Mutating a nanobody against a bacterial nucleotidyltransferase domain protein

The target was a bacterial polymerase beta nucleotidyltransferase domain-containing protein, possibly a single domain of it. The site spanned a helical face near the N-terminus, strand residues near the C-terminus and neighbouring loops.

Target sequence: MDIGLSLKQLNRIIEALEQFENIKKAIVFGSRAKGNHKNGSDIDIAVIAEELDFRKICQIGSRLDDLDLPYKVDIVDYNAISNKELKEHIDRVGISLFTRIDTKI

Starting nanobody (VHH): QVQLVESGGGLVQPGGSLRLSCVDSRSISSRFIANWYRQAPGKERELVAALFSENFSAYADSVKGRFTISRDNAKNTVYLQMRDLKPEDTAVYYCNLRISVPGRPNPWGQGTQVTVSS

Predicted starting complex, target first:
């Protein structure tokens, strides 16, 4: 599956998200996850995080904007999604970028 | 503690193929992003392949089309299939999982040497 991002771009996104210790998982969804994106399509990322509010979402978005990628990165709070169809889409076709483990392995 | 052991390296002629293996003794690799890195003499370690999910992988431009990362969950093994090898692929190859565990760094293994030489 090709979501139209280089490994370098993916790694930069992941590194930025990892700076937020409260983010437990980040998932690409939307057209890029389905493989039907157009050139210049936004990158939709759902985050699963502890203690996530509007201010934190904005901070995450700003950090990703600082990467100066040629695409807009849209962040949504997975646990705040009320639209059942959207949540099912993410669960079915979402592509996990990373998962953080809090517990001893 | 995660323990990953790399193997499958060796000396190969240009244009040849090798399949590297990375065995996960704790059987947890299927829950995490699996990565292959390489480090050539005098160079920094670089990420060359990542397996994000069963159907999603990404590659550095220098190896795209020649390397394939995969996983066999029944054998708890992550693979890097390398084809059309070139002298510039000469390096020690490492696998690692992308894990964030507070107070528990995920250390590098010994790696496996790949040498591409005529």
């Amino acid at each position: 599956m090709d979501i139209g991002l280089s490994l370098k771009q993916l790694n930069r996104i992941i590194e930025a998200l990892e700076q937020f210790e409260n983010i437990k998982k980040a998932i690409v969804f939307g057209s890029r996850a389905k493989g039907n994106h157009k050139n210049g399509s936004d990158i939709d990322i759902a985050v699963i995080a502890e203690e996530l509010d509007f201010r934190k979402i904005c901070q995450i978005g700003s950090r990703l904007d600082d990467l100066d990628l040629p695409y807009k990165v849209d962040i949504v709070d997975y646990n705040a999604i009320s639209n059942k169809e959207l949540k099912e889409h993410i669960d079915r076709v979402g592509i996990s970028l990373f998962t953080r483990i809090d517990t001893k392995i | 503690q995660v323990q990953l052991v790399e193997s499958g390296g060796g000396l190969v002629q240009p244009g040849g193929s090798l399949r590297l293996s990375c065995v996960d003794s704790r059987s947890i690799s299927s829950r995490f992003i699996a990565n292959w890195y390489r480090q050539a003499p005098g160079k920094e370690r670089e990420l060359v392949a990542a397996l994000f999910s069963e159907n999603f992988s990404a590659y550095a431009d220098s190896v795209k089309g020649r390397f394939t990362i995969s996983r066999d969950n029944a054998k708890n093994t992550v693979y890097l299939q390398m084809r059309d090898l070139k002298p510039e692929d000469t390096a020690v190859y490492y696998c690692n999982l992308r894990i964030s565990v507070p107070g528990r760094p995920n250390p590098w293994g010994q790696g496996t040497q790949v040498t591409v030489s005529s």

All structures and effects on binding were computed, not measured. Numbering is sequential along each chain, and residues are the nanobody's unless marked as the target's.

Initially, framework L47 and CDR2 residues F52, F56 and A58 covered a hydrophobic patch including target I3, L7, L10, I14, I95 and L97. CDR1 lay against the target's C-terminal stretch, while CDR3 supplied polar contacts. Each candidate was made from, and compared with, the best design so far, called the parent.

The model suggested that F32M, N55I and R98H left affinity far lower than before. In CDR3, R98 had hydrogen-bonded to target N11 and formed a salt bridge with target E18, which a shorter, mostly neutral histidine would struggle to reproduce. But F32 had also touched target I101 and I105, and the candidate could not be placed reliably, so the cause remained uncertain.

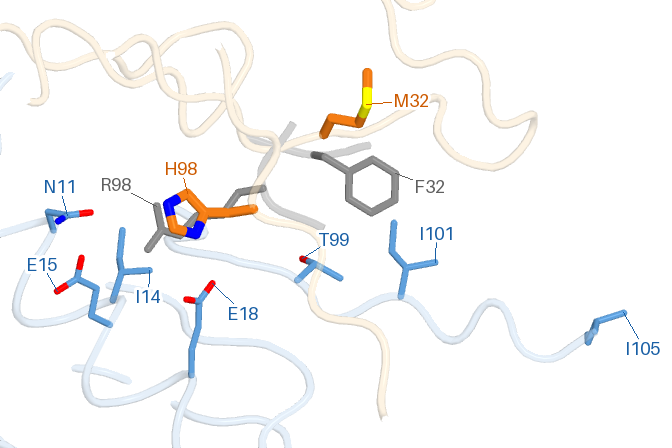
R98H and F32M near target N11, E18, I101 and I105, with old side chains gray, new ones orange and target residues blue. The close-ups each come from a single predicted structure, whose polar contacts are dashed; the text follows the consensus of the predictions, so the two can differ.

For the Y59V, P102R and R104L variant, binding probably deteriorated. Y59 had only grazed target L7, P102 had grazed target D102, and R104 had no consistent partner. No dependable binding mode emerged, and those sparse contacts did not explain the loss.

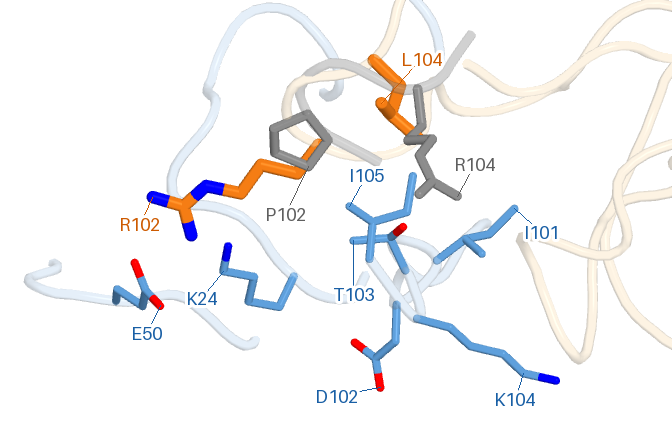
P102R and R104L near target K24, E50 and D102.

R26Y, F32Y and F52L yielded a binder predicted to be looser. Both CDR1 positions had lain near target I105, while F52 had rested against target L10, I14 and L97. Leucine may have filled that patch less well than a ring, though the new complex was too uncertain to tell.

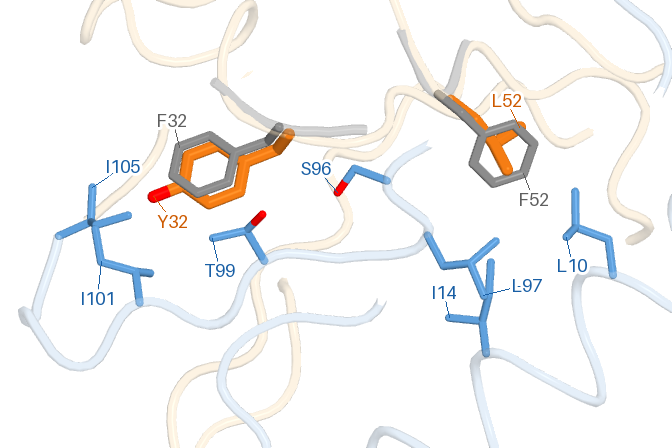
F52L and F32Y near target L10, I14, L97 and I101.

The computed effect of F56L, R98K and P102L on binding was strongly unfavorable. F56 had covered target M1, I3, L10 and I95, and leucine offered less surface. Lysine kept the charge of R98 but lacked its branched hydrogen-bonding group. Without a trustworthy structure, these effects could not be separated.

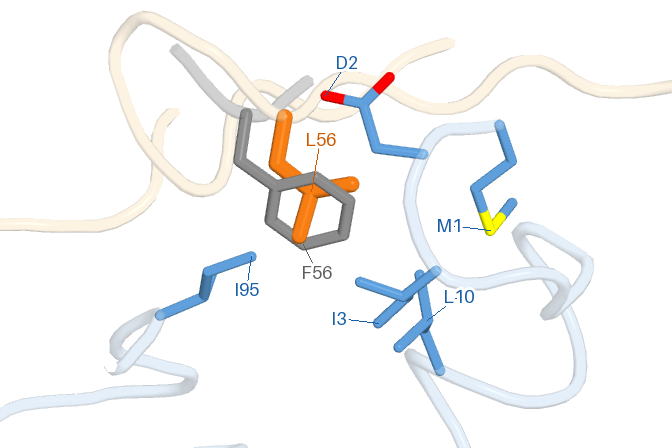
F56L near target M1, I3, L10 and I95.

The A58P, S100Y and P102R candidate gave a predicted affinity gain and became the parent. P58 kept alanine's contact with target L7. S100 had hydrogen-bonded to target R100, whereas Y100 lay against target E18 and R100 and hydrogen-bonded to the glutamate. Its backbone paired with target T99 and I101, and the backbone of R102 also bonded to target I101. CDR3 thus seemed to join the target strand while reaching the helix, although no mutation could be credited alone.

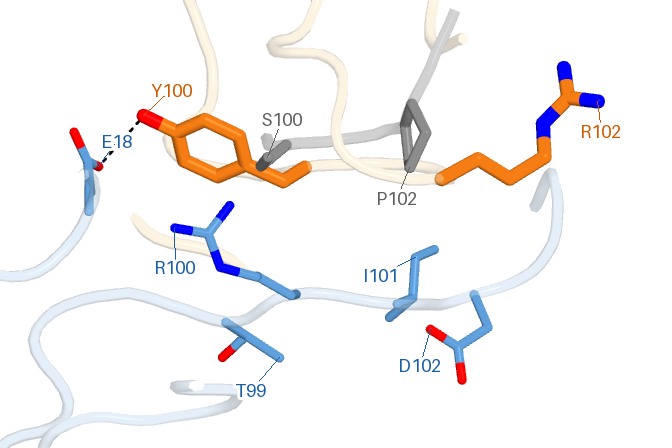
S100Y and P102R near target E18, T99, R100 and I101.

Following F52I, N55S and Y100S, the complex showed severely impaired predicted binding and no reliable arrangement. The mutations removed one ring from the hydrophobic patch and another from beside target E18, and either loss could have mattered. N55 had bonded to target M1 through its backbone, which serine could in principle also do.

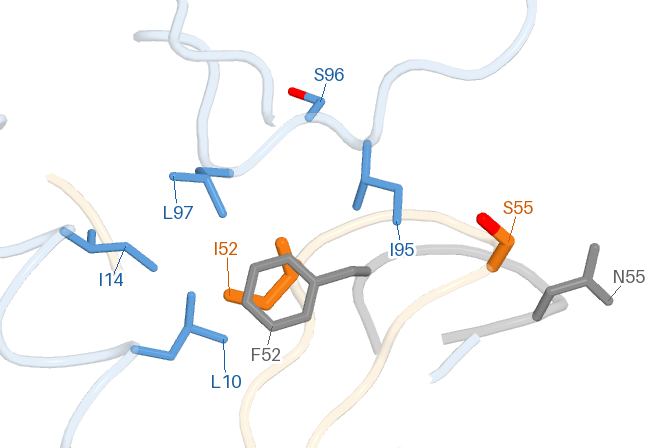
F52I and N55S near target L10, I14, I95 and L97.

The model suggested that I28A, Y100E and R102N lowered affinity. The backbone pairing survived, E100 formed a salt bridge with target R100, and N102 hydrogen-bonded to target T103. However, A28 no longer reached target I105, and tyrosine's contacts with target E18 were gone. The new polar bonds apparently did not compensate.

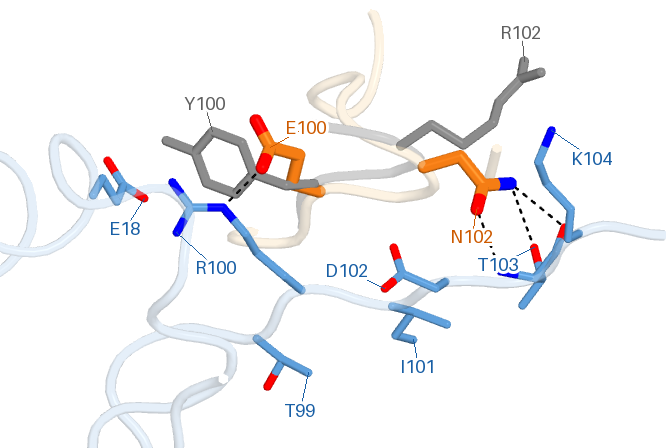
Y100E and R102N near target E18, R100 and T103.

With F56P, P58T and Y100V, predicted binding deteriorated sharply, and the nanobody found no convincing position. Proline removed the ring lying on target I3, L10 and I95 and may have distorted CDR2, while valine could not replace tyrosine's hydrogen bond to target E18.

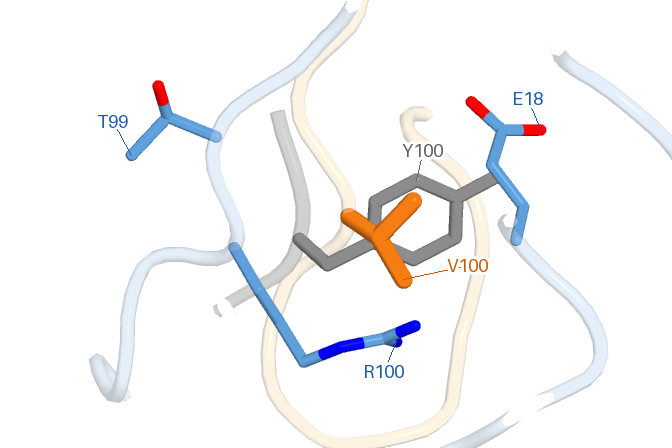
Y100V near target E18, T99 and R100.

F56L, Y100N and V101Y yielded a much looser binder in the model, with uncertain geometry. Asparagine was probably too short to span target E18 and R100 as tyrosine had, and a bulky Y101 may have fitted poorly where valine had met target I101.

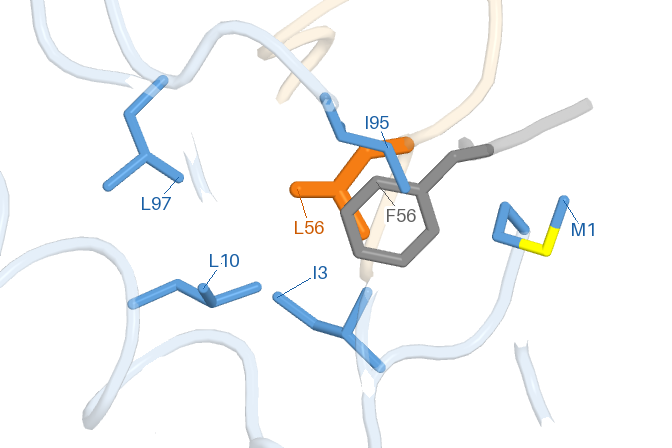
F56L near target I3, L10, I95 and L97.

The predicted effect of I33T, F56Y and R98S was strongly unfavorable. Y56 retained phenylalanine's contacts, and T33 traded contact with target L97 for a hydrogen bond to the backbone of target S96. S98 still touched target F98 but lost target N11, I14 and E18, and Y100 lost its backbone bond to target T99. That pointed tentatively to a weakened CDR3 anchor.

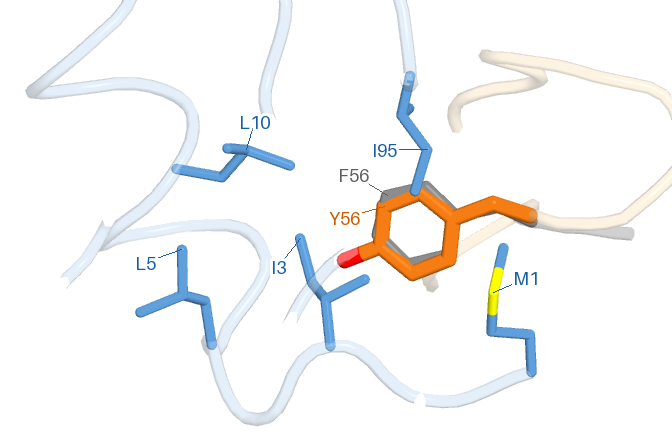
F56Y near target I3, L10 and I95.

The F32M, P58F and Y100S candidate gave a large predicted affinity loss and no credible complex. The replaced residues had contacted target T99, L7 and E18, respectively. Losing both the rigid proline and the long reach of tyrosine could have unsettled CDR2 and CDR3 at once.

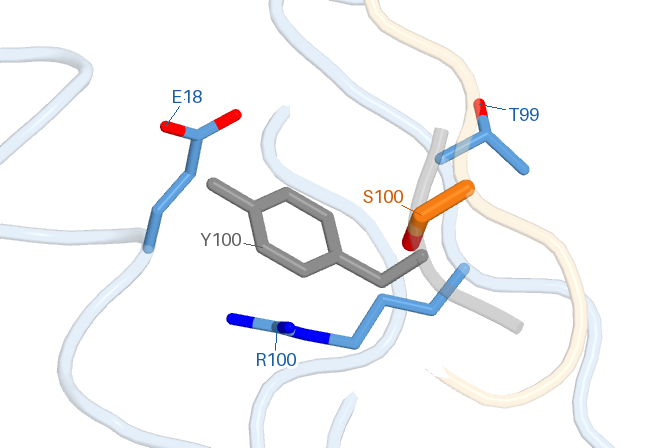
Y100S near target E18, T99 and R100.

Following Y59V alone, the complex showed improved predicted binding, and the mutation was carried forward. Valine, like tyrosine, only skimmed target L7, while I33 gained contact with target S96, so the benefit may have been indirect. The same mutation had appeared in a losing trio on the earlier parent, showing how little a combined result says about each member.

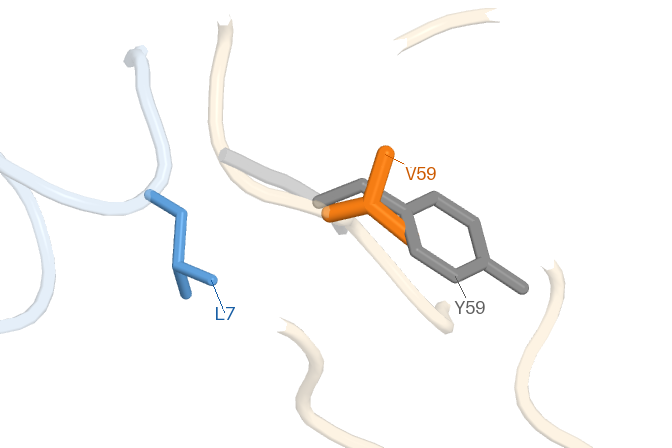
Y59V near target L7.

The model suggested that F32L, I33L and S53D raised affinity, making this candidate the parent. L32 gave up target T99, L33 kept target S96 but exchanged target L97 for its neighbour F98, and D53 brushed target I95. R98 lost its hydrogen bond to target N11 and gained one to the backbone of target L97, while Y100 picked up target F98. R26 and I28 released target I105. A closer fit along the strand may have outweighed holding the target's tail.

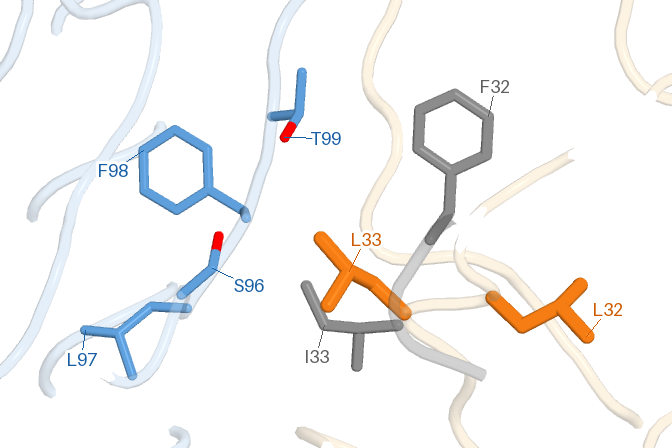
I33L and F32L near target S96, L97, F98 and T99.

For the A50V, Y100L and G103V variant, binding probably deteriorated greatly, and the modelled placement was unreliable. Leucine lacked the hydroxyl for bonding to target E18. A50 and G103 had made only glancing contact with target L7 and E21, and valines there may have added crowding or restricted the backbone.

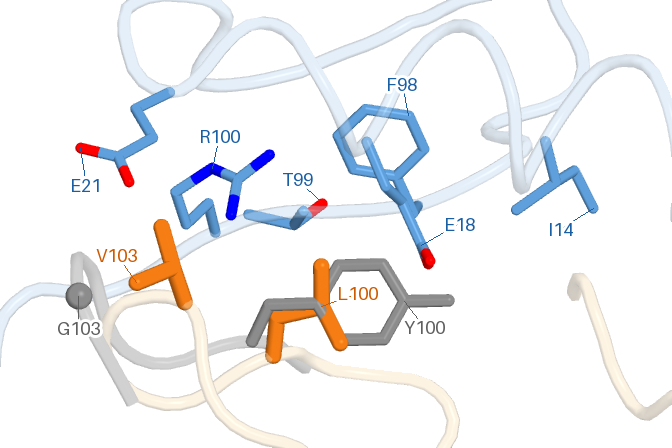
Y100L and G103V near target E18, E21, F98 and R100.

P58F, applied alone, yielded a binder predicted to be far looser. Phenylalanine reached target I3 and L10 as well as proline's partner, target L7. Yet F56 lost target L10, and N55 lost its backbone bond to target M1. The large ring seemed to win its contacts by displacing its neighbours.

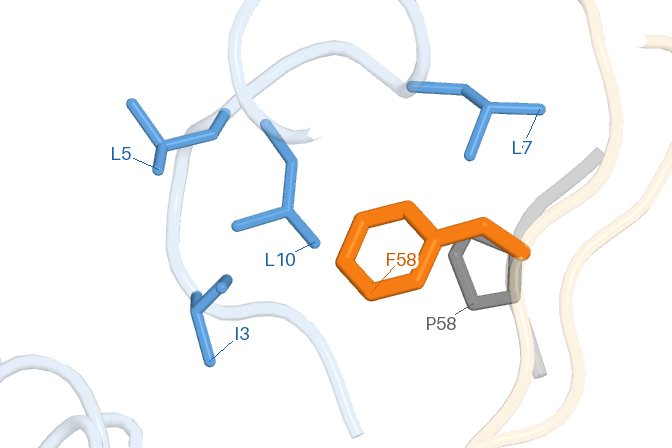
P58F near target I3, L5, L7 and L10.

The computed effect of F56V was roughly neutral, and the parent was retained. Valine kept target M1 and I3 but gave up target L10 and I95. The ring therefore appeared dispensable, perhaps because F52 also covered those residues.

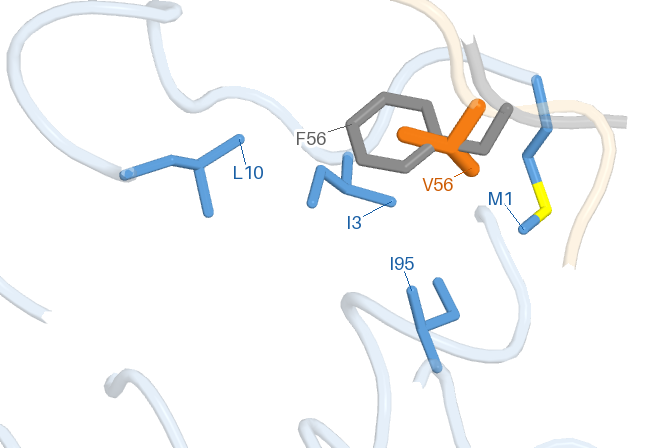
F56V near target M1, I3, L10 and I95.

The F52E, F56L and Y100F candidate gave a large predicted affinity loss, with no well-defined binding mode. Glutamate put a charge where F52 had met target L10, I14, I95 and L97, and burying it would likely be costly. F100 kept the ring but lacked the hydroxyl for target E18, which may have added to the loss.

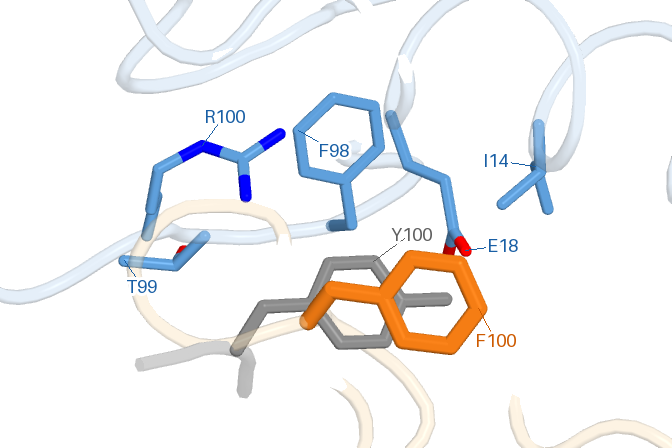
Y100F, laid onto the parent's pose, near target E18, F98 and R100.

Following F56Y, I99W and Y100R, modelled binding was heavily impaired and the orientation unclear. Tryptophan may have been too bulky where I99 had touched target I101. Arginine might have paired with target E18, but it would also have brought a positive charge beside target R100.

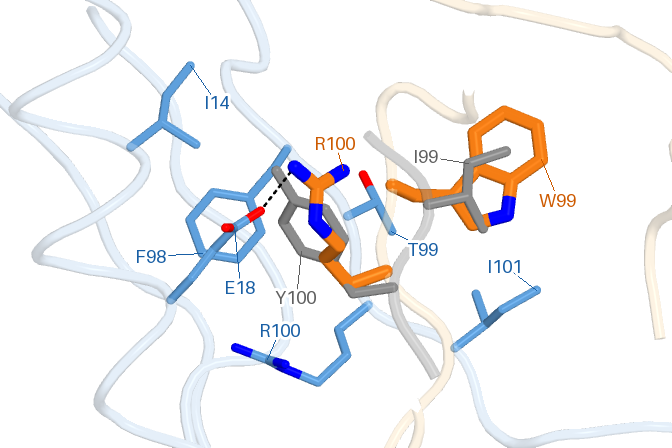
Y100R and I99W near target E18, F98, R100 and I101.

The best design overall carried F32L, I33L, S53D, A58P, Y59V, S100Y and P102R. It was predicted to bind far better than the starting nanobody, with a confidently modelled interface.

Final sequence: QVQLVESGGGLVQPGGSLRLSCVDSRSISSRLLANWYRQAPGKERELVAALFDENFSPVADSVKGRFTISRDNAKNTVYLQMRDLKPEDTAVYYCNLRIYVRGRPNPWGQGTQVTVSS

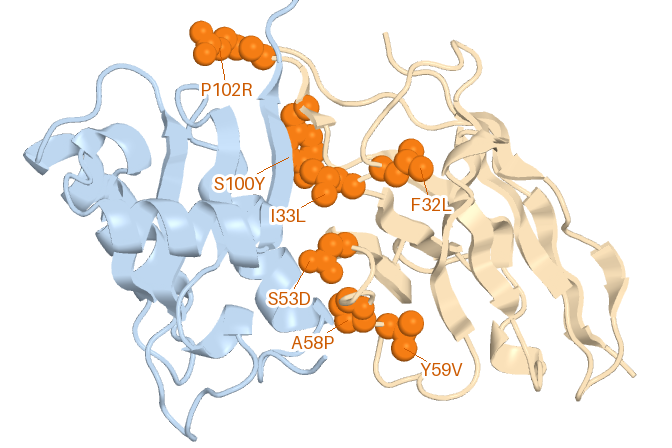
The whole final complex, with the target pale blue, the nanobody pale orange and side chains that differ from the start as orange spheres.

On the target's hydrophobic patch, the predictions favored nonpolar side chains of the right size: L47 and a compact P58 at target L7, and aromatic F52 over target L10, I14, I95 and L97. Position 56 accepted phenylalanine or valine, valine was preferred to tyrosine at 59, and L33 covered target S96 and F98.

Along the strand, they favored CDR3 backbone pairing with target T99 and I101, with I99 and V101 against the latter. A long R98 lay across target I14 and F98, and Y100 offered both a ring and a hydroxyl to target E18. R102 formed a salt bridge with target E50, though it sat near the like-charged target K24.

The clearest thing to avoid was a bulky ring at 58. Every candidate that replaced F52, R98 or Y100 was also predicted to bind worse, so the predictions favored keeping them, although those replacements always came with other mutations.